Biochemist: The target is azurin from Oligoflexus, of a family of small copper proteins, and the binder is a 63-residue minibinder.

Target sequence: MKMSLMALAFAGFTAQTALAVDCTITLSGNDQMQYDKKEIKLPAECATSDIKIDFKHIGKLPAAAMGHNVVLIENGKLPTIQTRYAAAGADPAKIDANSEQLKTGGEVIAYTKIVGGGAADSTVIPKNKLKAGEKYQYFCSFPGHFALMTGTLEIEKAAPSTAAATTDKDKKADKKK

Starting binder: MSRELRVREARAMLRRFLRYARRLRENGEDEEREEFLEIMREIIERYYERFGIFGERYYRFLA

Here is the predicted structure of the unmutated complex.
């Protein structure tokens, strides 16, 4: 007499979880007309993800005196873009409207609104808008600020396995006398 | 090329700073005004160090 063994076969569902890469740019501006970062690097995976810009004004001066935002542009376009803001003056609403027109026209990739001390603004760069291995520039569009308040954003090429101990040879503001 | 634009923008910025400092004085906010004037001097110094414009003359006007 043979006993039948029932083998239970599990149909395994493997849930594929995409590893979420943090593609948030956290940037602040202060009352000394400075960003907290001059260089921002994002992993290559951020080129195919939405990228959030979280901007905070960490000072206390009002927007009329020390307004700040972040305007993201293609690398090398800063001299051209700065001429586009001349007519807006120091009016935050006119600056923001100008930023929106420039974004619609393709000269601005993304922007945050002008804010004063203690305030914040955020925006999203849609996925596939930036390219891996490319550099971009950002600046504050409040009048008189763009010359000192600039930085670079780099999207890394596909991440090679490398040691992190790279010496940065960039010259900063020199203490030359 | 862009030096003339930087000069014009720096002058416009300075006029805005001085107008705000005057408003602080008119409101009796003397400590806030002195703090703001120090910030303004630091910004003008960075303009000079980076671009070589408005250096010593701007310091003298702000003093």

Where does it sit?

Structural biologist: Two binder helices cover a largely nonpolar patch, including azurin's M33, L61 to M66 and F142 to L148, bordered by its D31, Q32 and K60. All structures and outcomes here are computed by structure prediction, not measured.

Biochemist: The first round is L5F+E35Y. The binder's L5 grazes azurin's T83, and E35 forms a salt bridge with its K60.

Structural biologist: Predicted affinity increases, making this the baseline. F5 rests on azurin's T83, A86 and F146. Y35 hydrogen-bonds to its D31 and lies against K60 and L61, while the binder's E32 takes over the salt bridge. Either ring may help by covering more surface.

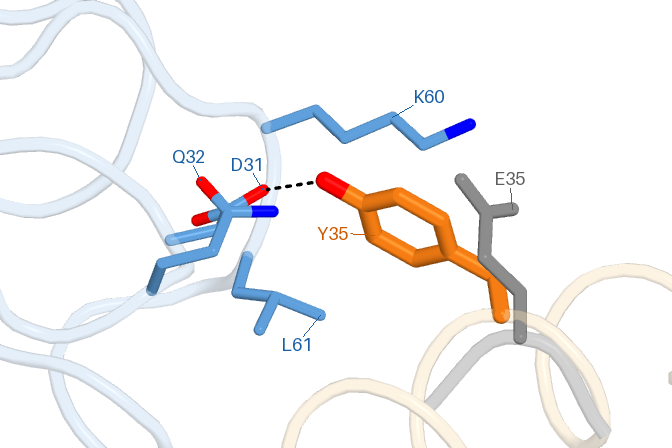
E35Y beside azurin's D31, K60 and L61, with the old side chain gray, the new one orange and target residues blue. These views use one predicted model apiece and draw its polar contacts as dashes; the text goes by what most predictions agree on, which may be fewer bonds.

Biochemist: What about E9Q+Y20L? E9 touches the target's F146, and Y20 its P62 and A65.

Structural biologist: It ranks lower. Q9 gains a hydrogen bond to azurin's G144 backbone, but L20 loses P62, which may outweigh it.

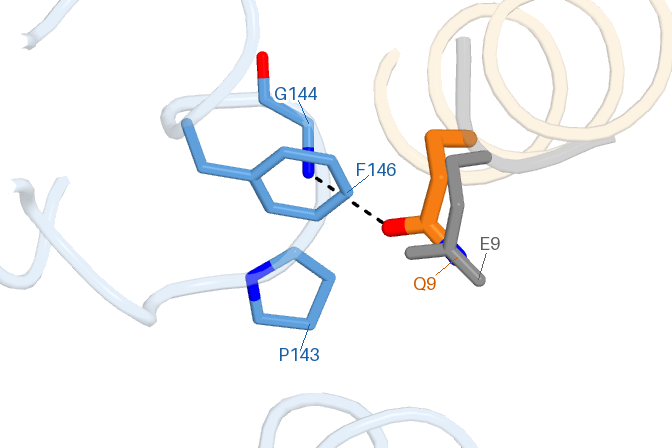
E9Q with azurin's P143, G144 and F146.

Biochemist: And M13Q+Y35L+I43G? M13 meets azurin's M33 and G144, Y35 its D31, K60 and L61, and I43 its Q32 and M33.

Structural biologist: Predicted affinity decreases sharply, and the binder's placement is too uncertain to read contacts. Stripping nonpolar cover from the target's M33 is one plausible cause.

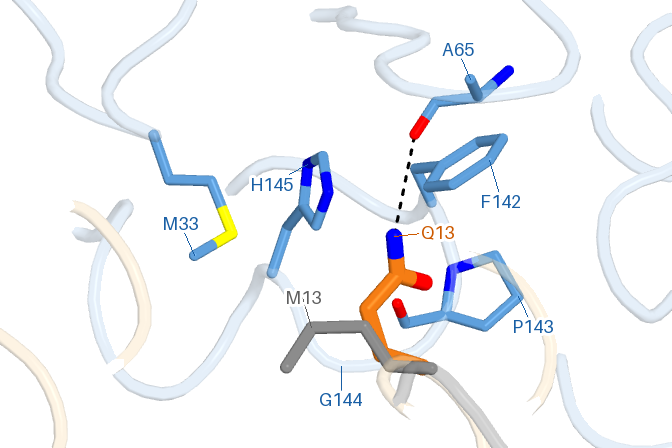
M13Q near azurin's M33, P143 and G144.

Biochemist: Next, R16W+I43W. R16 touches azurin's A90 and P143, hydrogen-bonding to the latter's backbone; I43 sits on its Q32 and M33.

Structural biologist: A far poorer predicted binder. W16 only brushes the target's A64 and A65, and W43 keeps just M33. Tryptophan may be too bulky at one or both positions.

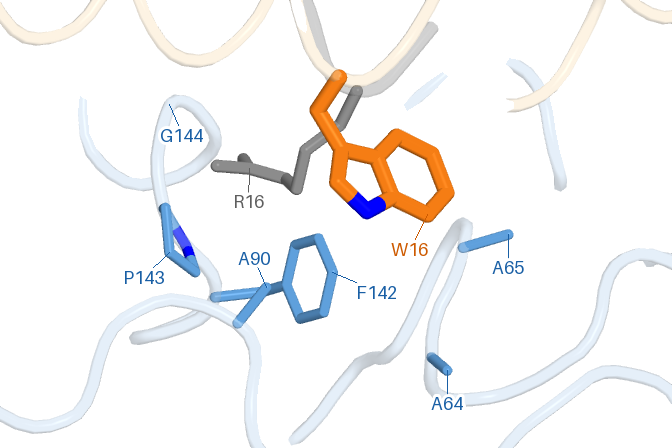
R16W with azurin's A64, A65, A90 and P143.

Biochemist: F17P+E32Q? F17 lies on the target's M66, and E32 pairs with its K60.

Structural biologist: This is predicted to be very damaging. P17 makes no lasting contact, and Q32 hardly reaches azurin's K60. Proline probably also distorts the first helix.

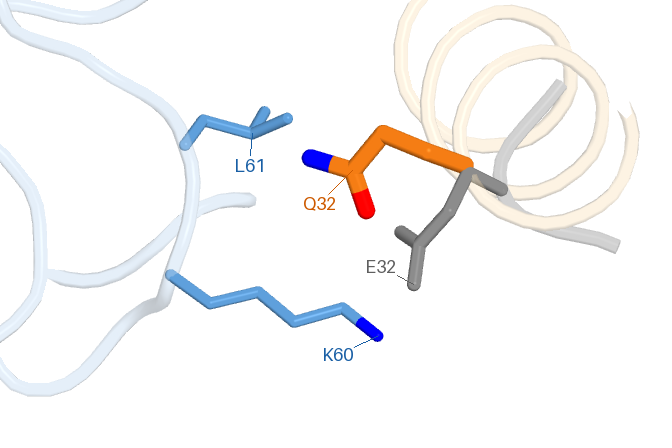
E32Q beside azurin's K60 and L61.

Biochemist: Then F36M+I43L, where F36 contacts azurin's L61 and I43 its Q32 and M33.

Structural biologist: It ranks much lower, although both replacements keep those partners. The binder's M13 and R16 lose contacts at azurin's G144 and P143, hinting at altered seating, but the contacts explain little.

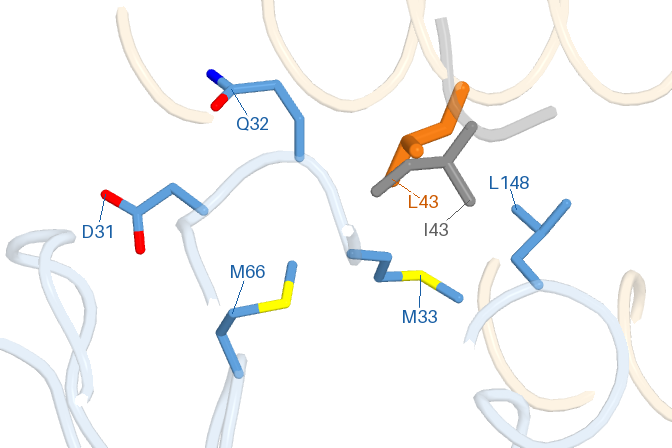
I43L with azurin's Q32 and M33.

Biochemist: How does R16Y+I43M+Y47L fare? R16 meets the target's A90 and P143, and I43 its Q32 and M33. Y47 hydrogen-bonds to its G144 backbone and touches A147 and L148.

Structural biologist: Predicted affinity falls steeply. Y16 reaches azurin's G89, A90 and P143, but M43 keeps only M33, and L47 only L148. The backbone hydrogen bonds from positions 16 and 47 disappear, which may contribute.

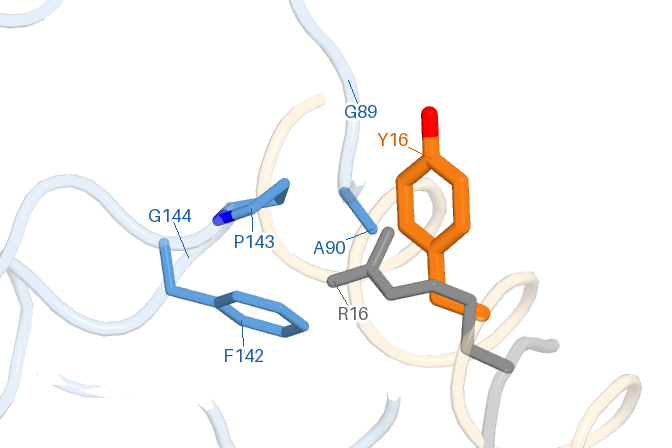
R16Y near azurin's G89, A90 and P143.

Biochemist: Y20F+E32Y+E42Q? Y20 covers azurin's P62 and A65, E32 pairs with its K60, and E42 skims its Q32.

Structural biologist: These are predicted to be tolerated, with no real gain, so the baseline stays. F20 keeps both partners, suggesting the hydroxyl is dispensable. Y32 trades the salt bridge for packing and a hydrogen bond to the target's K60 backbone; Q42 remains peripheral.

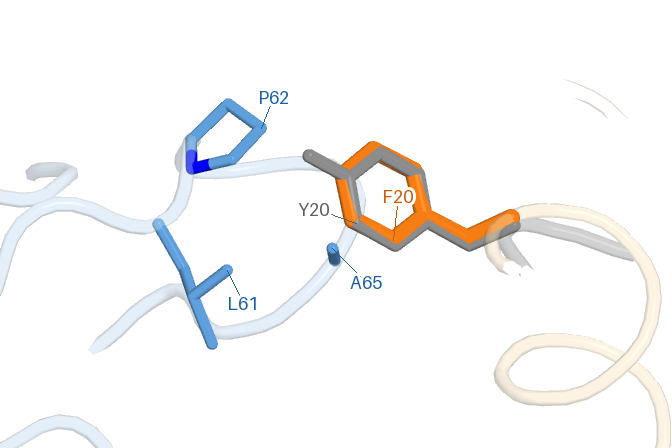
Y20F against azurin's P62 and A65.

Biochemist: Now M1Q+M13V. The binder's M1 touches azurin's F146, and M13 its M33 and G144.

Structural biologist: The pair ranks far lower. Q1 retains the target's F146, whereas V13 loses M33. Valine is probably too short, and it suits helices less well.

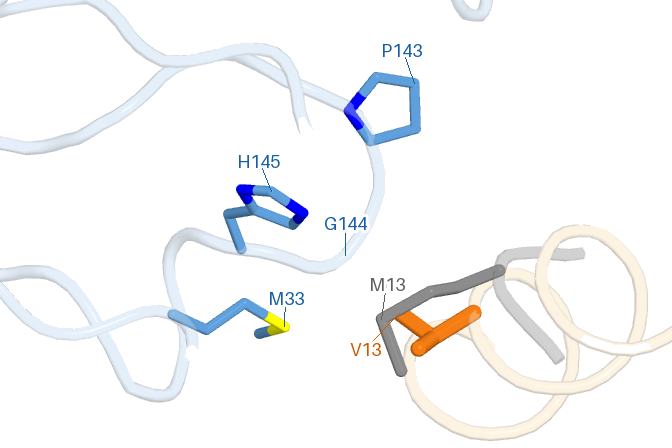
M13V with azurin's M33 and G144.

Biochemist: What of E9R+R16I+F51Y? E9 contacts the target's F146, R16 its A90 and P143, and F51 its A147 and L148.

Structural biologist: A better predicted binder, and the new baseline. R9 spans azurin's A86, P143 and F146. I16 gives up a hydrogen bond but nestles among its A65, A90, F142 and P143, a nonpolar setting that should suit isoleucine. Y51 loses L148 but hydrogen-bonds to the A147 backbone. The credit cannot be divided.

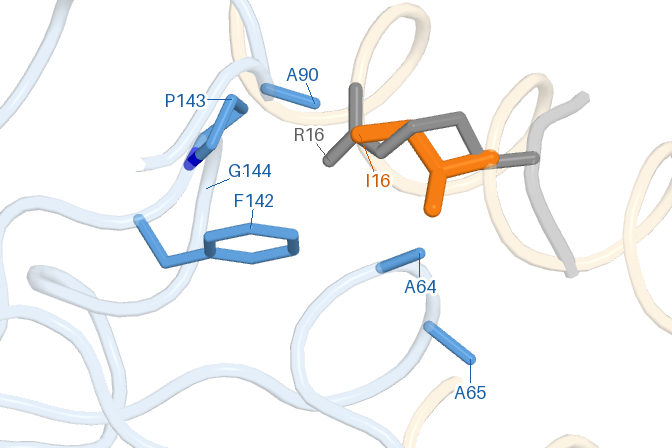
R16I among azurin's A65, A90, F142 and P143.

Biochemist: R9Q+A12E? R9 lies across azurin's A86, P143 and F146, while A12 just reaches its P143.

Structural biologist: Predicted affinity is essentially unchanged, and neither substitution is kept. Q9 hydrogen-bonds to the target's Q82 and G144 backbone, and E12 leans on its P143, perhaps compensating for the arginine.

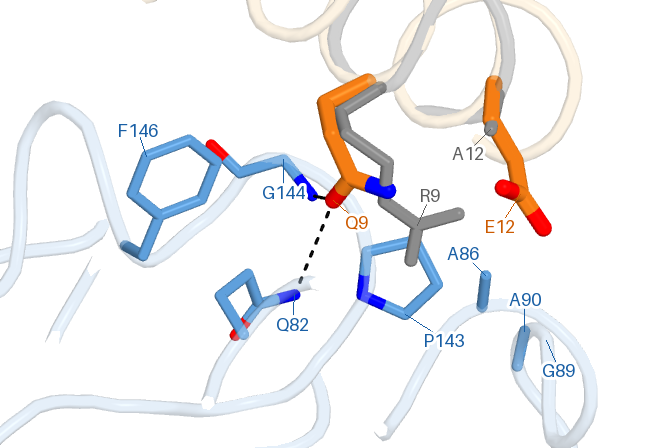
R9Q+A12E near azurin's Q82, P143, G144 and F146.

Biochemist: Take F5Y+Y20S+Y47R. F5 now touches azurin's Q82 and T83, Y20 its P62 and A65, and Y47 its G144, A147 and L148.

Structural biologist: Predicted affinity drops greatly, and the binder shifts. Y5 disengages, S20 keeps only the target's A65, and R47 only its L148. Weakening several separate anchors probably unseats the helices.

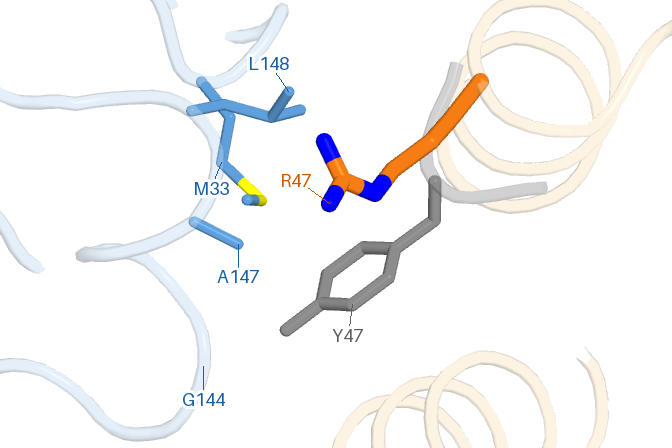
Y47R with azurin's G144, A147 and L148.

Biochemist: And F5A+I16A+Y20R? F5 meets the target's Q82 and T83, I16 its A65, A90, F142 and P143, and Y20 its P62 and A65.

Structural biologist: They are predicted to be severely damaging. Neither alanine holds a contact, and R20 loses azurin's P62. The first helix likely has too little nonpolar bulk left.

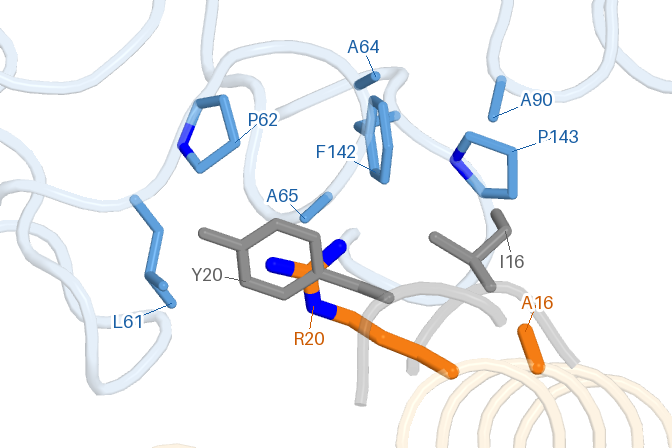
I16A+Y20R near azurin's P62, A65, F142 and P143.

Biochemist: R9K+R46M+Y47N? R9 touches azurin's A86, P143 and F146. R46 and Y47 hydrogen-bond to its Q32 and G144 backbones, respectively, and both touch L148.

Structural biologist: This ranks well below the baseline. K9 keeps only the target's F146, M46 only Q32, and N47 only L148. Losing both hydrogen bonds along with packing is a likely cause.

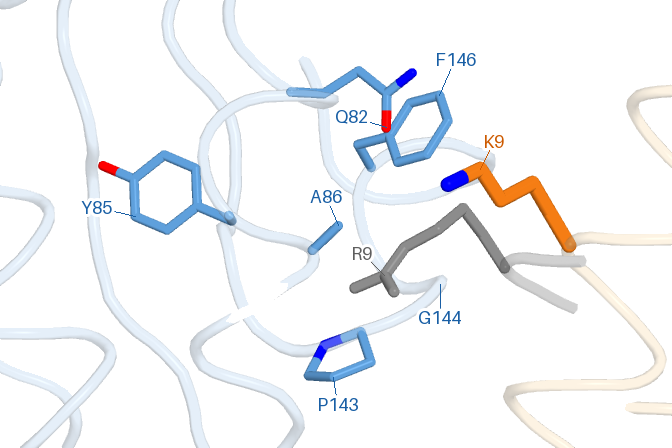
R9K beside azurin's A86, P143 and F146.

Biochemist: Next is R6N+I16R. R6 grazes the target's F146, and I16 sits among its A65, A90, F142 and P143.

Structural biologist: Predicted affinity decreases. N6 has no stable partner, and R16 touches only azurin's P143, without its earlier hydrogen bond. That suggests isoleucine fills this spot better.

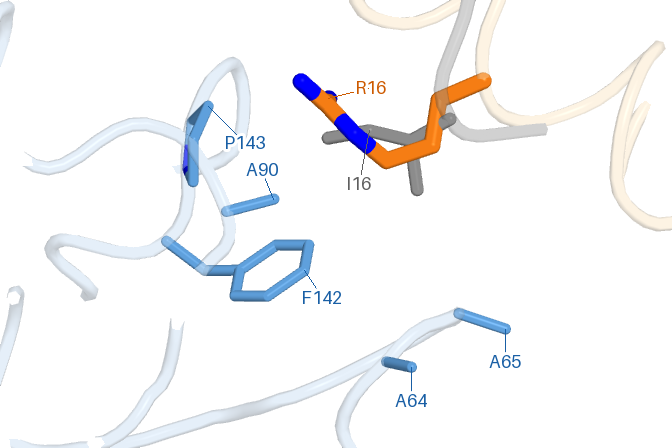
I16R with azurin's A65, A90, F142 and P143.

Biochemist: What about I16R+Y35Q? I16 has those same partners, and Y35 contacts azurin's D31, K60 and L61.

Structural biologist: A much poorer predicted binder. R16 touches only the target's A90, Q35 loses hold, and the binder's E32 loses its salt bridge. The steeper fall than in the previous round suggests Q35 adds a cost.

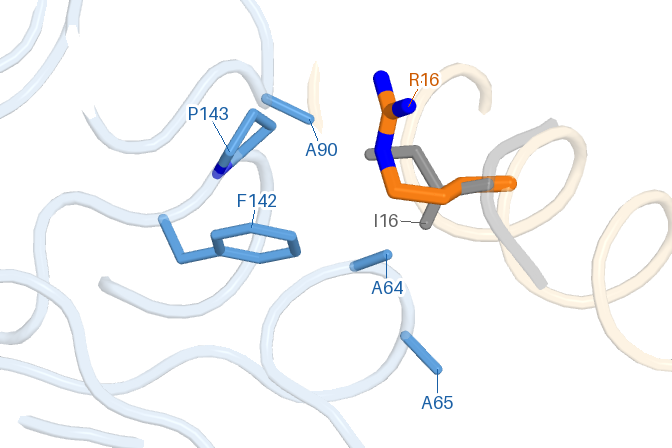
I16R near azurin's A90, F142 and P143.

Biochemist: And N27R+Y35E? N27 makes no consistent contact, while Y35 meets the target's D31, K60 and L61.

Structural biologist: It ranks about level, so the baseline stands. R27 stays unengaged, E35 scarcely touches azurin's K60, and E32 loses its salt bridge. The contacts don't explain this tolerance, but tyrosine appears not to be essential here.

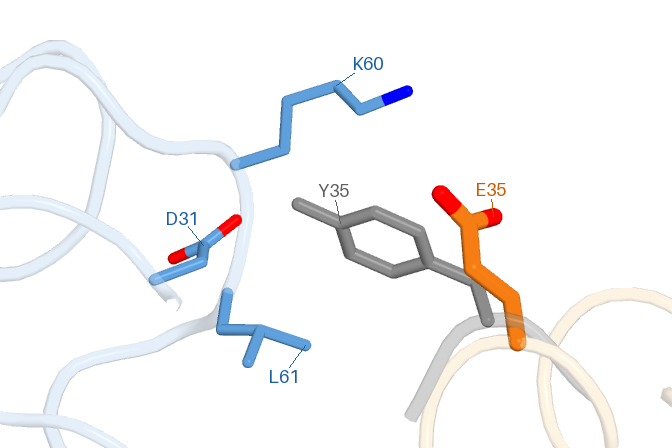
Y35E beside azurin's D31, K60 and L61.

Biochemist: Which design is best overall?

Structural biologist: The one carrying L5F+E9R+R16I+E35Y+F51Y, which ranks above the start and has a confidently predicted interface.

Final binder: MSREFRVRRARAMLRIFLRYARRLRENGEDEEREYFLEIMREIIERYYERYGIFGERYYRFLA

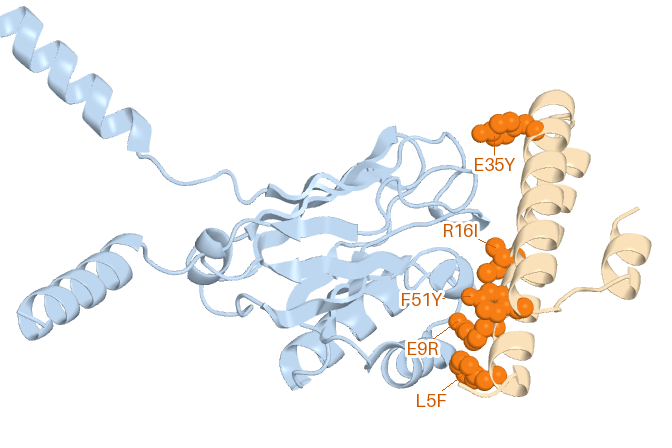
The final complex, with azurin pale blue, the binder pale orange and side chains that differ from the start as orange spheres.

Biochemist: So what does this target want?

Structural biologist: The predictions favor a fitted nonpolar center: binder M13 and I43 over azurin's M33, I16 against its F142 and P143, F17 on its M66, F36 on its L61, and tyrosine or phenylalanine at binder position 20 over its P62. Around that, they favor F5 near azurin's T83, with R46, Y47 and Y51 hydrogen-bonding to the target's backbone. The edges look more flexible: binder position 9 accepts arginine or glutamine, and 32 and 35 glutamate or tyrosine, in the combinations tried.

Since substitutions always came in groups, individual preferences are inferences. The predictions argue against shortening binder residues 13 or 16, large rings at 16, proline within a helix, losing the ring at 20, and replacing I43 or Y47, even when the swap looks as mild as isoleucine to leucine.